User: What surface does this 80-residue minibinder cover on its target, a bacterial winged helix-turn-helix transcriptional regulator?

Target: MEAVLKAIAAPRRRQILALVRDGELSAGEIAEHFDVTRPAVSQHLTVLKEAGLVSERRNGTRRLYRARPEGLGELKAFFEEFWDERLDALKREAEREERAKRGSSRAGN

Starting binder: SEAAKQERIEALQAQIVIVQQLIATAKGMIIYYNLLAQITGSKKVEKEAKEEAEEFKGDKADFEELLEDLKAKLAEVKAQ

Folding the sequences together gives this model.
Amino acid sequence: MEAVLKAIAAPRRRQILALVRDGELSAGEIAEHFDVTRPAVSQHLTVLKEAGLVSERRNGTRRLYRARPEGLGELKAFFEEFWDERLDALKREAEREERAKRGSSRAGN
Amino acid sequence: SEAAKQERIEALQAQIVIVQQLIATAKGMIIYYNLLAQITGSKKVEKEAKEEAEEFKGDKADFEELLEDLKAKLAEVKAQ
């Protein structure tokens, strides 16, 4: 999960995902599009592939990459569960603070 | 009492940490929905994703305000 969050935080990786949304491109073709080095693109693609956000298909000696939207579904579920759990925790601590406030006020008099 | 004051301080500190986590999560959801809007082939999903991103922007702003309120309250309680 941390790897998927890291993968989508970088603007360049988001741009790569948008570029390969409707078709497959090699790392070289992606590098040409953004006028950057192939090794730099390859590092981005490794991060995206490990996060499940791109699929890789071999065509002879070339590797072609395409966006994999299914990986985003797993990320959504994680965010929603974490969000709900943190909201519940916030409610519990707010109630704890309110109870302590009432105890402090009575003791102070 | 001093015990009740300390309990209150700890609860406020916990709330601050949790709100910081919610702000970070809201940032993540905004990025997620903007990305989904960019890569989906569905005009319906694109529209819905942009709407969700806007809702989390509102949530983020609300929690940023709450964070500042909690920090001010913590300082007030510590000064008592």

Expert: It covers a long, mostly helical strip. At one end, target Ile8, Leu17 and Leu72 form a hydrophobic patch beside Arg14 and Arg21. The middle holds Phe79, Phe82, Trp83, Leu87 and Leu90, and the far end is charged, with Glu93, Arg96, Glu97 and Lys101. The binder's first helix runs along this strip, supported by its second. All structures and effects on binding here are computed predictions, not measurements.

User: How does the binder variant with Phe56Tyr and Asp59Ala fare against the target?

Expert: It is predicted to fare about equally, so the starting binder remains the parent sequence, the best design so far. Both second-helix positions touch target Trp83 before and after, which suggests that this contact tolerates an added hydroxyl and a lost charge.

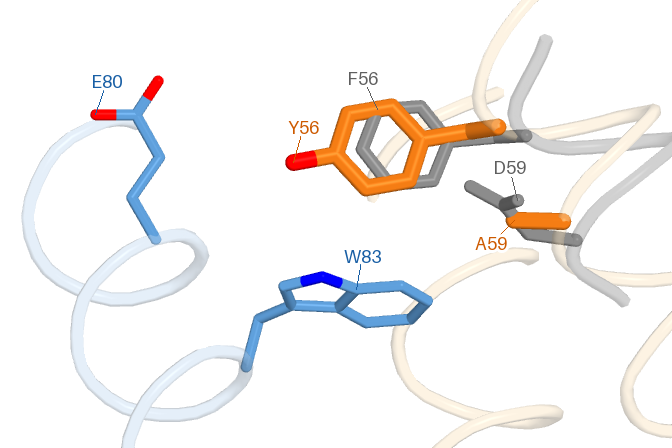
Phe56Tyr and Asp59Ala, with old side chains in gray, new ones in orange, and target Glu80 and Trp83 in blue. In every panel, a dashed line is a polar contact in that particular model; the discussion ignores those that don't recur across predictions.

User: Is the variant with Ala4Val and Leu12Val likely to gain or lose affinity?

Expert: Likely neither; predicted affinity holds, and the parent sequence stays. At the charged end, binder Val4 still meets target Ser104, and the shorter Val12 still reaches target Glu97. Both positions stay nonpolar and keep their partners.

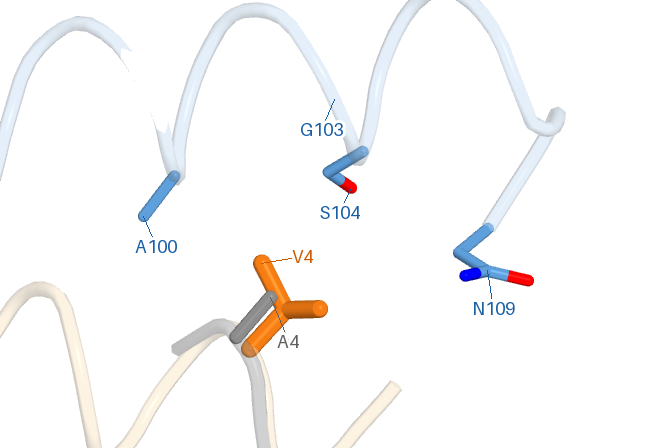
Ala4Val beside target Ala100, Gly103 and Ser104.

User: What do Leu22Lys and Met29Leu do to binding?

Expert: They are predicted to impair it severely and are dropped. Binder Leu22 lies against target Trp83, Arg86 and Leu87. Lysine loses Trp83 and the pose shifts, while binder Leu29 keeps target Phe79 and adds Trp83. A positive charge in a hydrophobic site beside an arginine is the likely problem, though the substitutions are not separated.

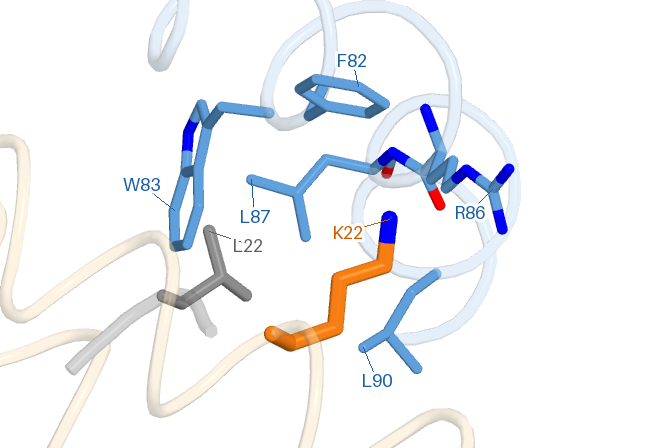
Leu22Lys among target Trp83, Arg86 and Leu87.

User: Is complex formation favoured or disfavoured by Ala4Gln with Ile39Leu?

Expert: Neither, by prediction, so the parent sequence is unchanged. Binder position 4 trades target Ser104 for Gly103. At the helix's other end, Leu39 keeps target Leu17, Ala18 and Arg21, loses Leu72, and hydrogen-bonds through its backbone to Arg21. Either aliphatic side chain seems acceptable there.

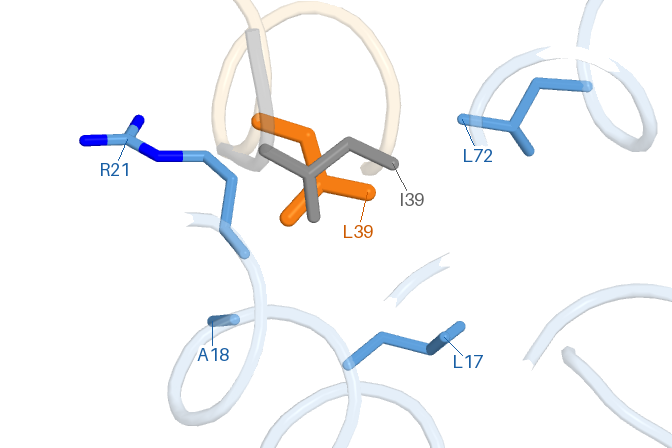
Ile39Leu with target Leu17, Ala18, Arg21 and Leu72.

User: Are Thr25Val and Met29Leu gain-of-affinity substitutions?

Expert: No, computed affinity is about the same, and neither is kept. Binder Val25, shaped much like threonine, retains target Phe79, Phe82 and Trp83, and Leu29 stays on target Phe79. Since Met29Leu is tolerated here, Leu22Lys probably explains the earlier loss.

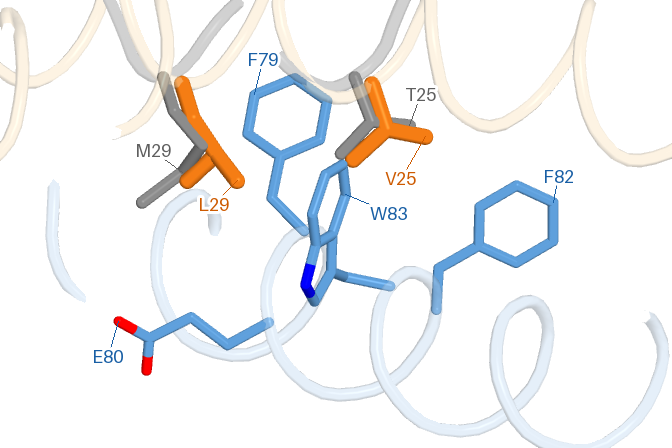
Thr25Val and Met29Leu facing target Phe79, Phe82 and Trp83.

User: How does Ser1Leu with Gln21Asp compare with the parent sequence?

Expert: It fares about equally in the predictions and is not carried forward. The binder's first residue only grazes the target either way. Binder Asp21 replaces glutamine's hydrogen bond to target Arg86 with a salt bridge and also meets Phe82. The cost of stripping water from the charges may offset their attraction.

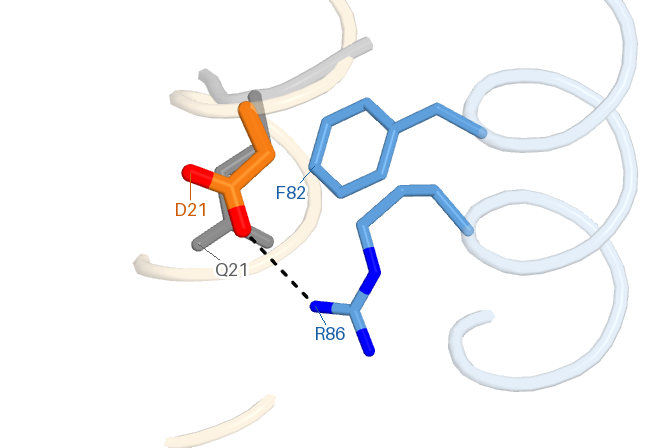
Gln21Asp next to target Phe82 and Arg86.

User: Would you expect Arg8Tyr with Leu35Phe to gain or lose affinity?

Expert: A large gain is predicted, and this variant becomes the parent sequence. Binder Arg8 forms a salt bridge with target Glu97 but sits near the like-charged Lys101. Tyrosine touches both without a charge, and binder Gln15 gains a hydrogen bond to Glu97. Binder Phe35 keeps target Ile8, Arg14 and Leu72 while losing Leu17. Its larger ring may fill the hydrophobic patch better, or relief of repulsion may help; this pair cannot tell us which.

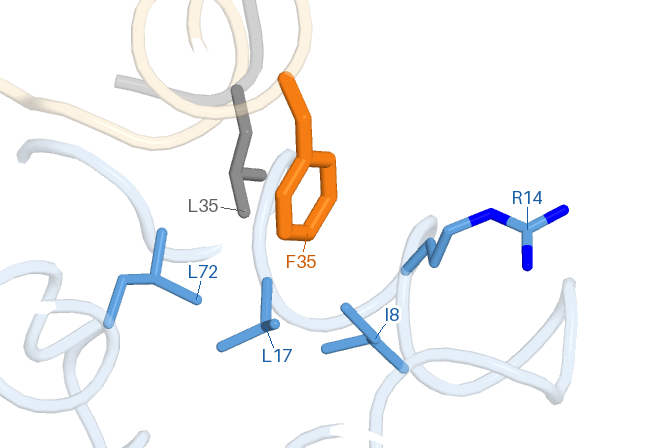
Leu35Phe with target Ile8, Arg14, Leu17 and Leu72.

User: Explain what Ala4Leu and Glu10Trp do to binding.

Expert: They greatly weaken modelled binding, so the parent sequence stands. Binder Glu10 loses its salt bridge to target Arg96, which tryptophan hardly reaches. Binder Leu4 keeps target Gly103 but loses Ser104. Position 4 accepts other larger residues in earlier variants, making Glu10Trp the likelier cause.

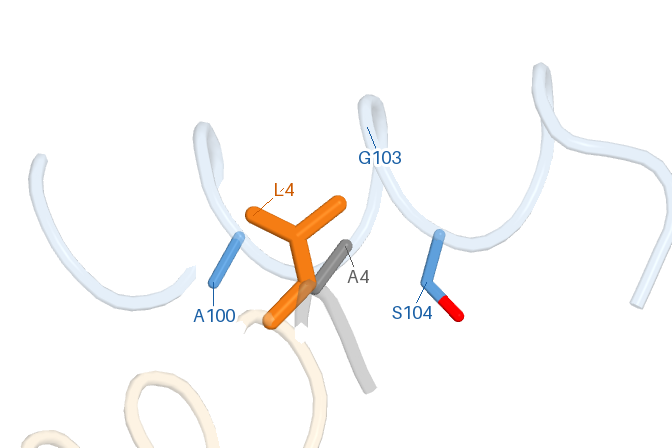
Ala4Leu near target Ala100, Gly103 and Ser104.

User: Do Ala11Gly and Phe63Trp favour or disfavour the complex?

Expert: They strongly disfavour it in the predictions and are discarded. Binder Ala11 rests against target Arg96 and Glu97, whereas glycine only brushes Glu93, and binder Glu7 loses its salt bridge to Arg96. Binder Trp63 keeps phenylalanine's partners, target Trp83 and Leu87. Glycine may loosen the helix as well as removing a methyl group, but the bulkier ring could also contribute.

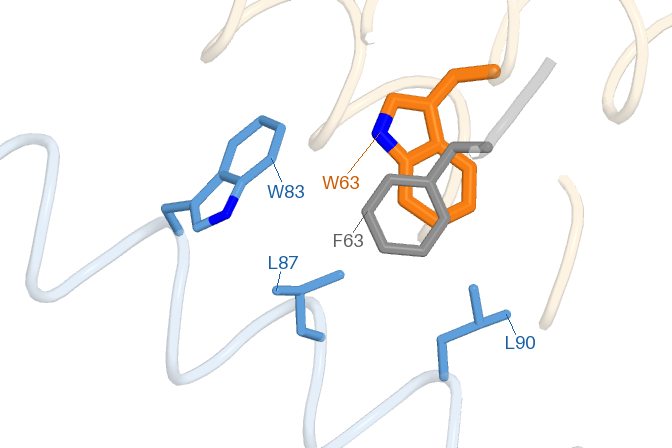
Phe63Trp beside target Trp83, Leu87 and Leu90.

User: Is Phe35Val with Leu36Gln a gain-of-affinity pair?

Expert: No, it reduces predicted affinity and is not kept. Binder Val35 touches target Ile8 and Arg14 but no longer reaches Leu72, while binder position 36 is marginal to the interface either way. A smaller side chain with a polar neighbour probably covers this hydrophobic patch less well.

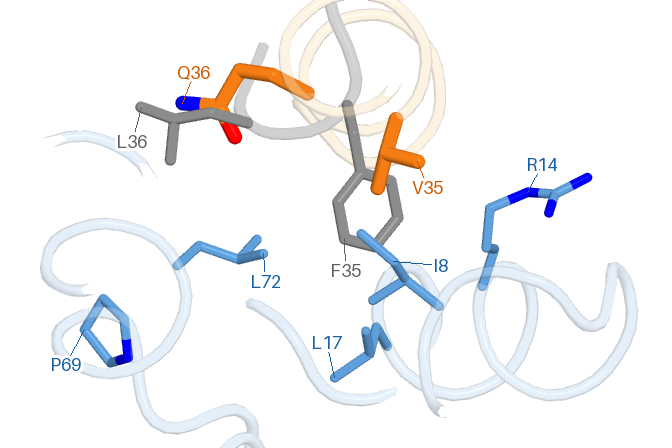
Phe35Val and Leu36Gln with target Ile8, Arg14, Pro69 and Leu72.

User: How does the variant with Ile31Phe and Phe35Leu fare?

Expert: It is predicted to fare better and becomes the parent sequence, with Tyr8 retained. Binder Ile31 has no consistent target contact in the previous parent, but Phe31 reaches target Ile8 and Arg14. The restored Leu35 still meets target Ile8, Arg14 and Leu72. In effect the ring moves one helical turn, plausibly letting two substantial side chains share the patch.

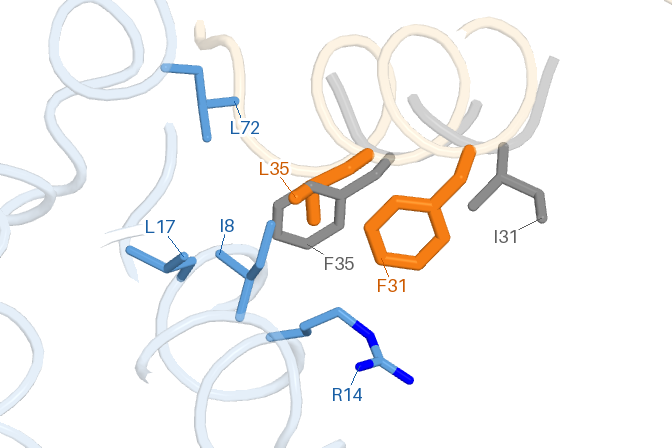
Ile31Phe and Phe35Leu facing target Ile8, Arg14, Leu17 and Leu72.

User: Is affinity likely to rise or fall with Tyr8Arg and Phe56Tyr?

Expert: It is expected to hold, so the parent sequence keeps Tyr8. Binder Arg8 regains both its salt bridge to target Glu97 and its closeness to Lys101, while binder Tyr56 stays on target Trp83. This hints that Leu35Phe mattered more than Arg8Tyr in their joint gain, although the surrounding sequence now differs.

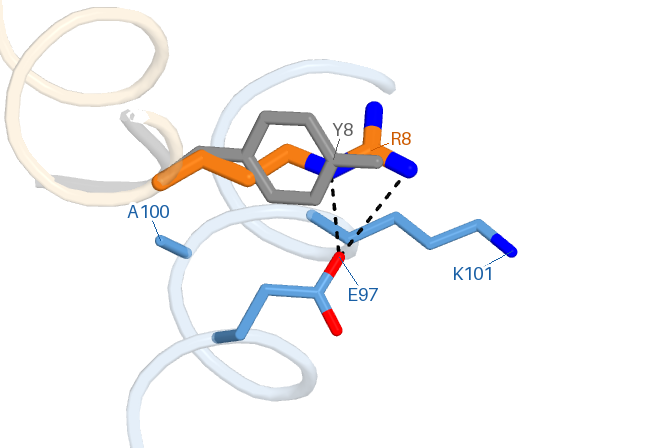
Tyr8Arg beside target Glu97, Ala100 and Lys101.

User: What is the effect of Gln21Ile and Met29Lys on binding?

Expert: They impair predicted binding and are left behind. Binder Ile21 still touches target Phe82 and Arg86 but cannot make glutamine's hydrogen bond. Binder Lys29 brings a charge against target Phe79 and Trp83, and binder Thr25 loses Phe79. Either the missing bond or the charge on a nonpolar surface could be responsible.

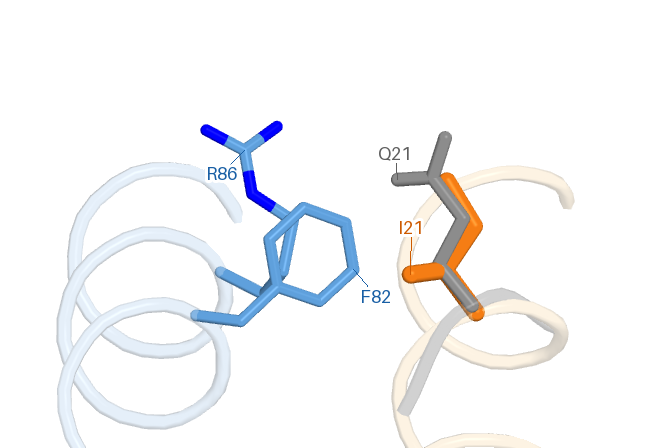
Gln21Ile with target Phe82 and Arg86.

User: Is complex formation helped or hindered by Ile18Asn with Gln21Met?

Expert: Neither, as modelled, and the parent sequence stays. Binder Met21 gives up the hydrogen bond to target Arg86, but binder Asn18 forms one while keeping target Ala89 and Leu90. The new bond may compensate, or the old one may matter little, which would implicate Met29Lys in the previous variant.

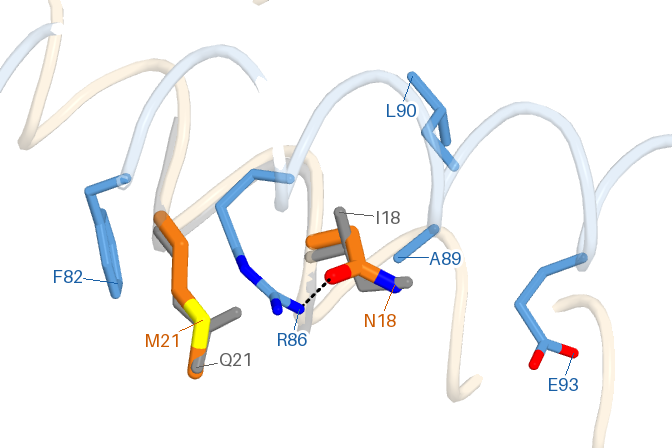
Ile18Asn and Gln21Met along target Phe82, Arg86, Ala89 and Leu90.

User: Do Ala14Lys and Leu22Tyr bring a gain in affinity?

Expert: No, computed affinity falls sharply, and both are dropped. Binder Lys14 keeps target Glu93 but approaches the positive Arg96. Binder Tyr22 hydrogen-bonds to the backbone of target Trp83 and Leu87, yet loses leucine's nonpolar contact with Leu87, as does binder Phe63. Repulsion and crowding may both contribute. Taken with Leu22Lys, this suggests that position 22 prefers a moderately sized, nonpolar residue.

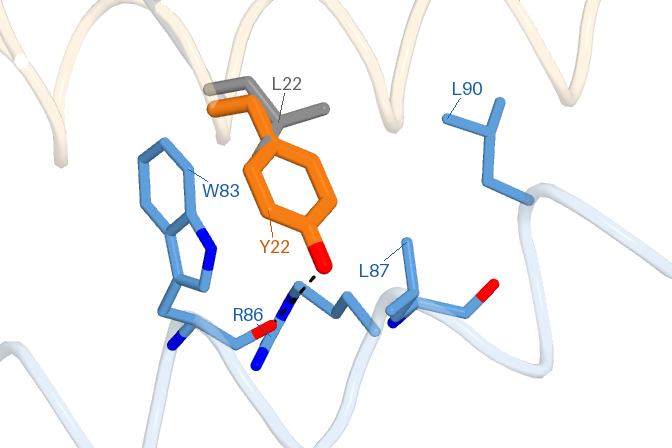
Leu22Tyr among target Trp83, Arg86, Leu87 and Leu90.

User: How does Phe56Leu with Phe63Leu measure up to the parent sequence?

Expert: It is predicted to do about as well and is not adopted. Binder Leu56 loses steady contact with the target, and Leu63 keeps target Trp83 but not Leu87. Binder Met29 now touches Trp83, perhaps compensating. These second-helix rings appear dispensable.

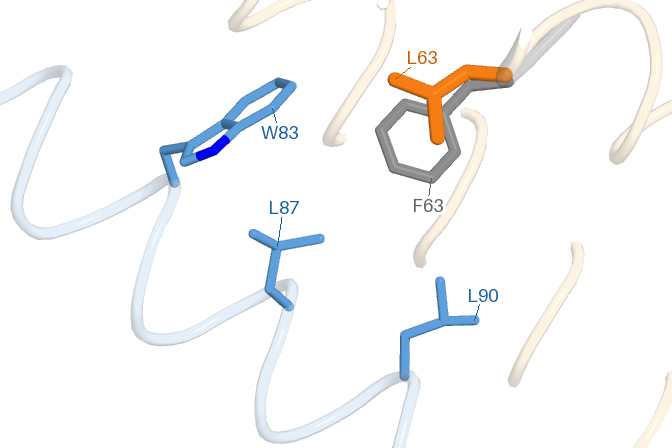
Phe63Leu near target Trp83, Leu87 and Leu90.

User: Is the variant with Glu7Arg and Asp59Ile likely to gain or lose affinity?

Expert: Probably neither, according to the predictions, so the parent sequence remains. Binder Arg7 only skims target Ala100, and binder positions 7 and 10 both lose their salt bridges to target Arg96. Binder Ile59 stays on target Trp83. The bridges therefore look optional, and losing one does not by itself explain the earlier large losses.

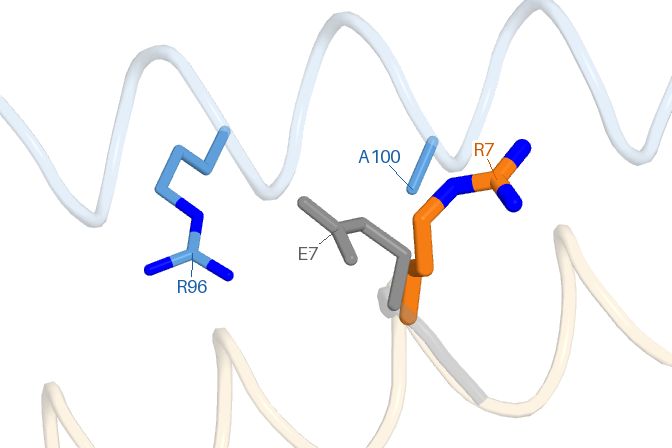
Glu7Arg beside target Arg96 and Ala100.

User: What do Tyr32Glu and Thr40Asp do to binding?

Expert: They are predicted to impair it severely and are rejected. The variant cannot be placed reliably on the target, so its contacts are unknown. In the parent sequence, Tyr32 lies against target Leu72 and Lys76, and the loop residue Thr40 hydrogen-bonds through its backbone to target Arg21. Replacing a ring with a charge beside a leucine may be costly, though the loop substitution could matter too.

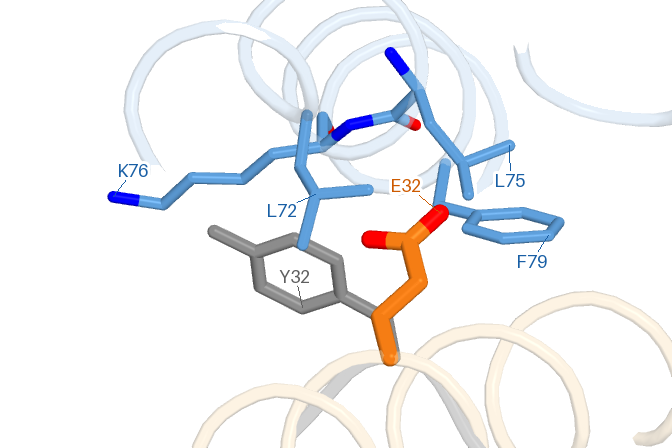
Tyr32Glu, laid onto the parent sequence's pose, with target Leu72, Leu75, Lys76 and Phe79.

User: Which design is best overall?

Expert: The one carrying Arg8Tyr and Ile31Phe, with position 35 back to leucine. It is predicted to bind far better than the starting binder, with a confidently modelled interface.

Final binder: SEAAKQEYIEALQAQIVIVQQLIATAKGMIFYYNLLAQITGSKKVEKEAKEEAEEFKGDKADFEELLEDLKAKLAEVKAQ

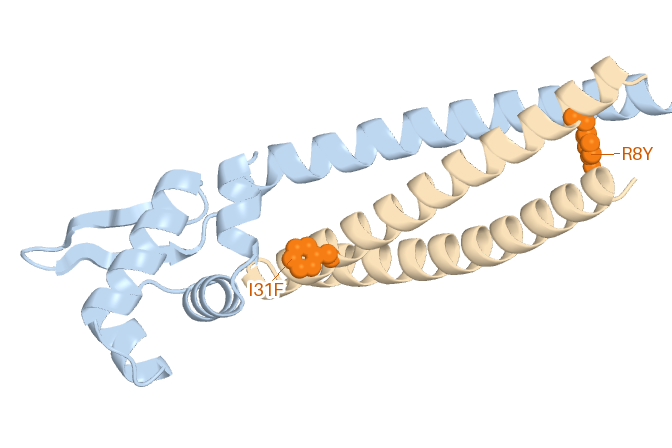
The whole final complex, with the target in pale blue, the binder in pale orange, and the Arg8Tyr and Ile31Phe side chains as orange spheres.

User: What does this target want from a binder?

Expert: The predictions favour a long helix that covers both hydrophobic regions, though paired substitutions leave individual roles as inferences. The patch around target Ile8, Arg14 and Leu72 suits a phenylalanine at binder position 31 or 35, with Phe31 plus Leu35 doing best, alongside Tyr32 and an aliphatic residue at 39.

Against target Phe79, Trp83 and Leu87, they favour binder Leu22, threonine or valine at 25, and methionine or leucine at 29. A polar partner for target Arg86 at binder position 18 or 21 may help. At the charged end, keeping binder Ala11 and Ala14 looks safest, while individual salt bridges seem to add little. Binder positions 56, 59 and 63 accept some variation.

The predictions argue against lysine at binder positions 14, 22 or 29, tyrosine at 22, glycine at 11, and tryptophan at 10 or possibly 63. They also disfavour shrinking position 35 beside a polar 36, and placing acidic residues together at 32 and 40.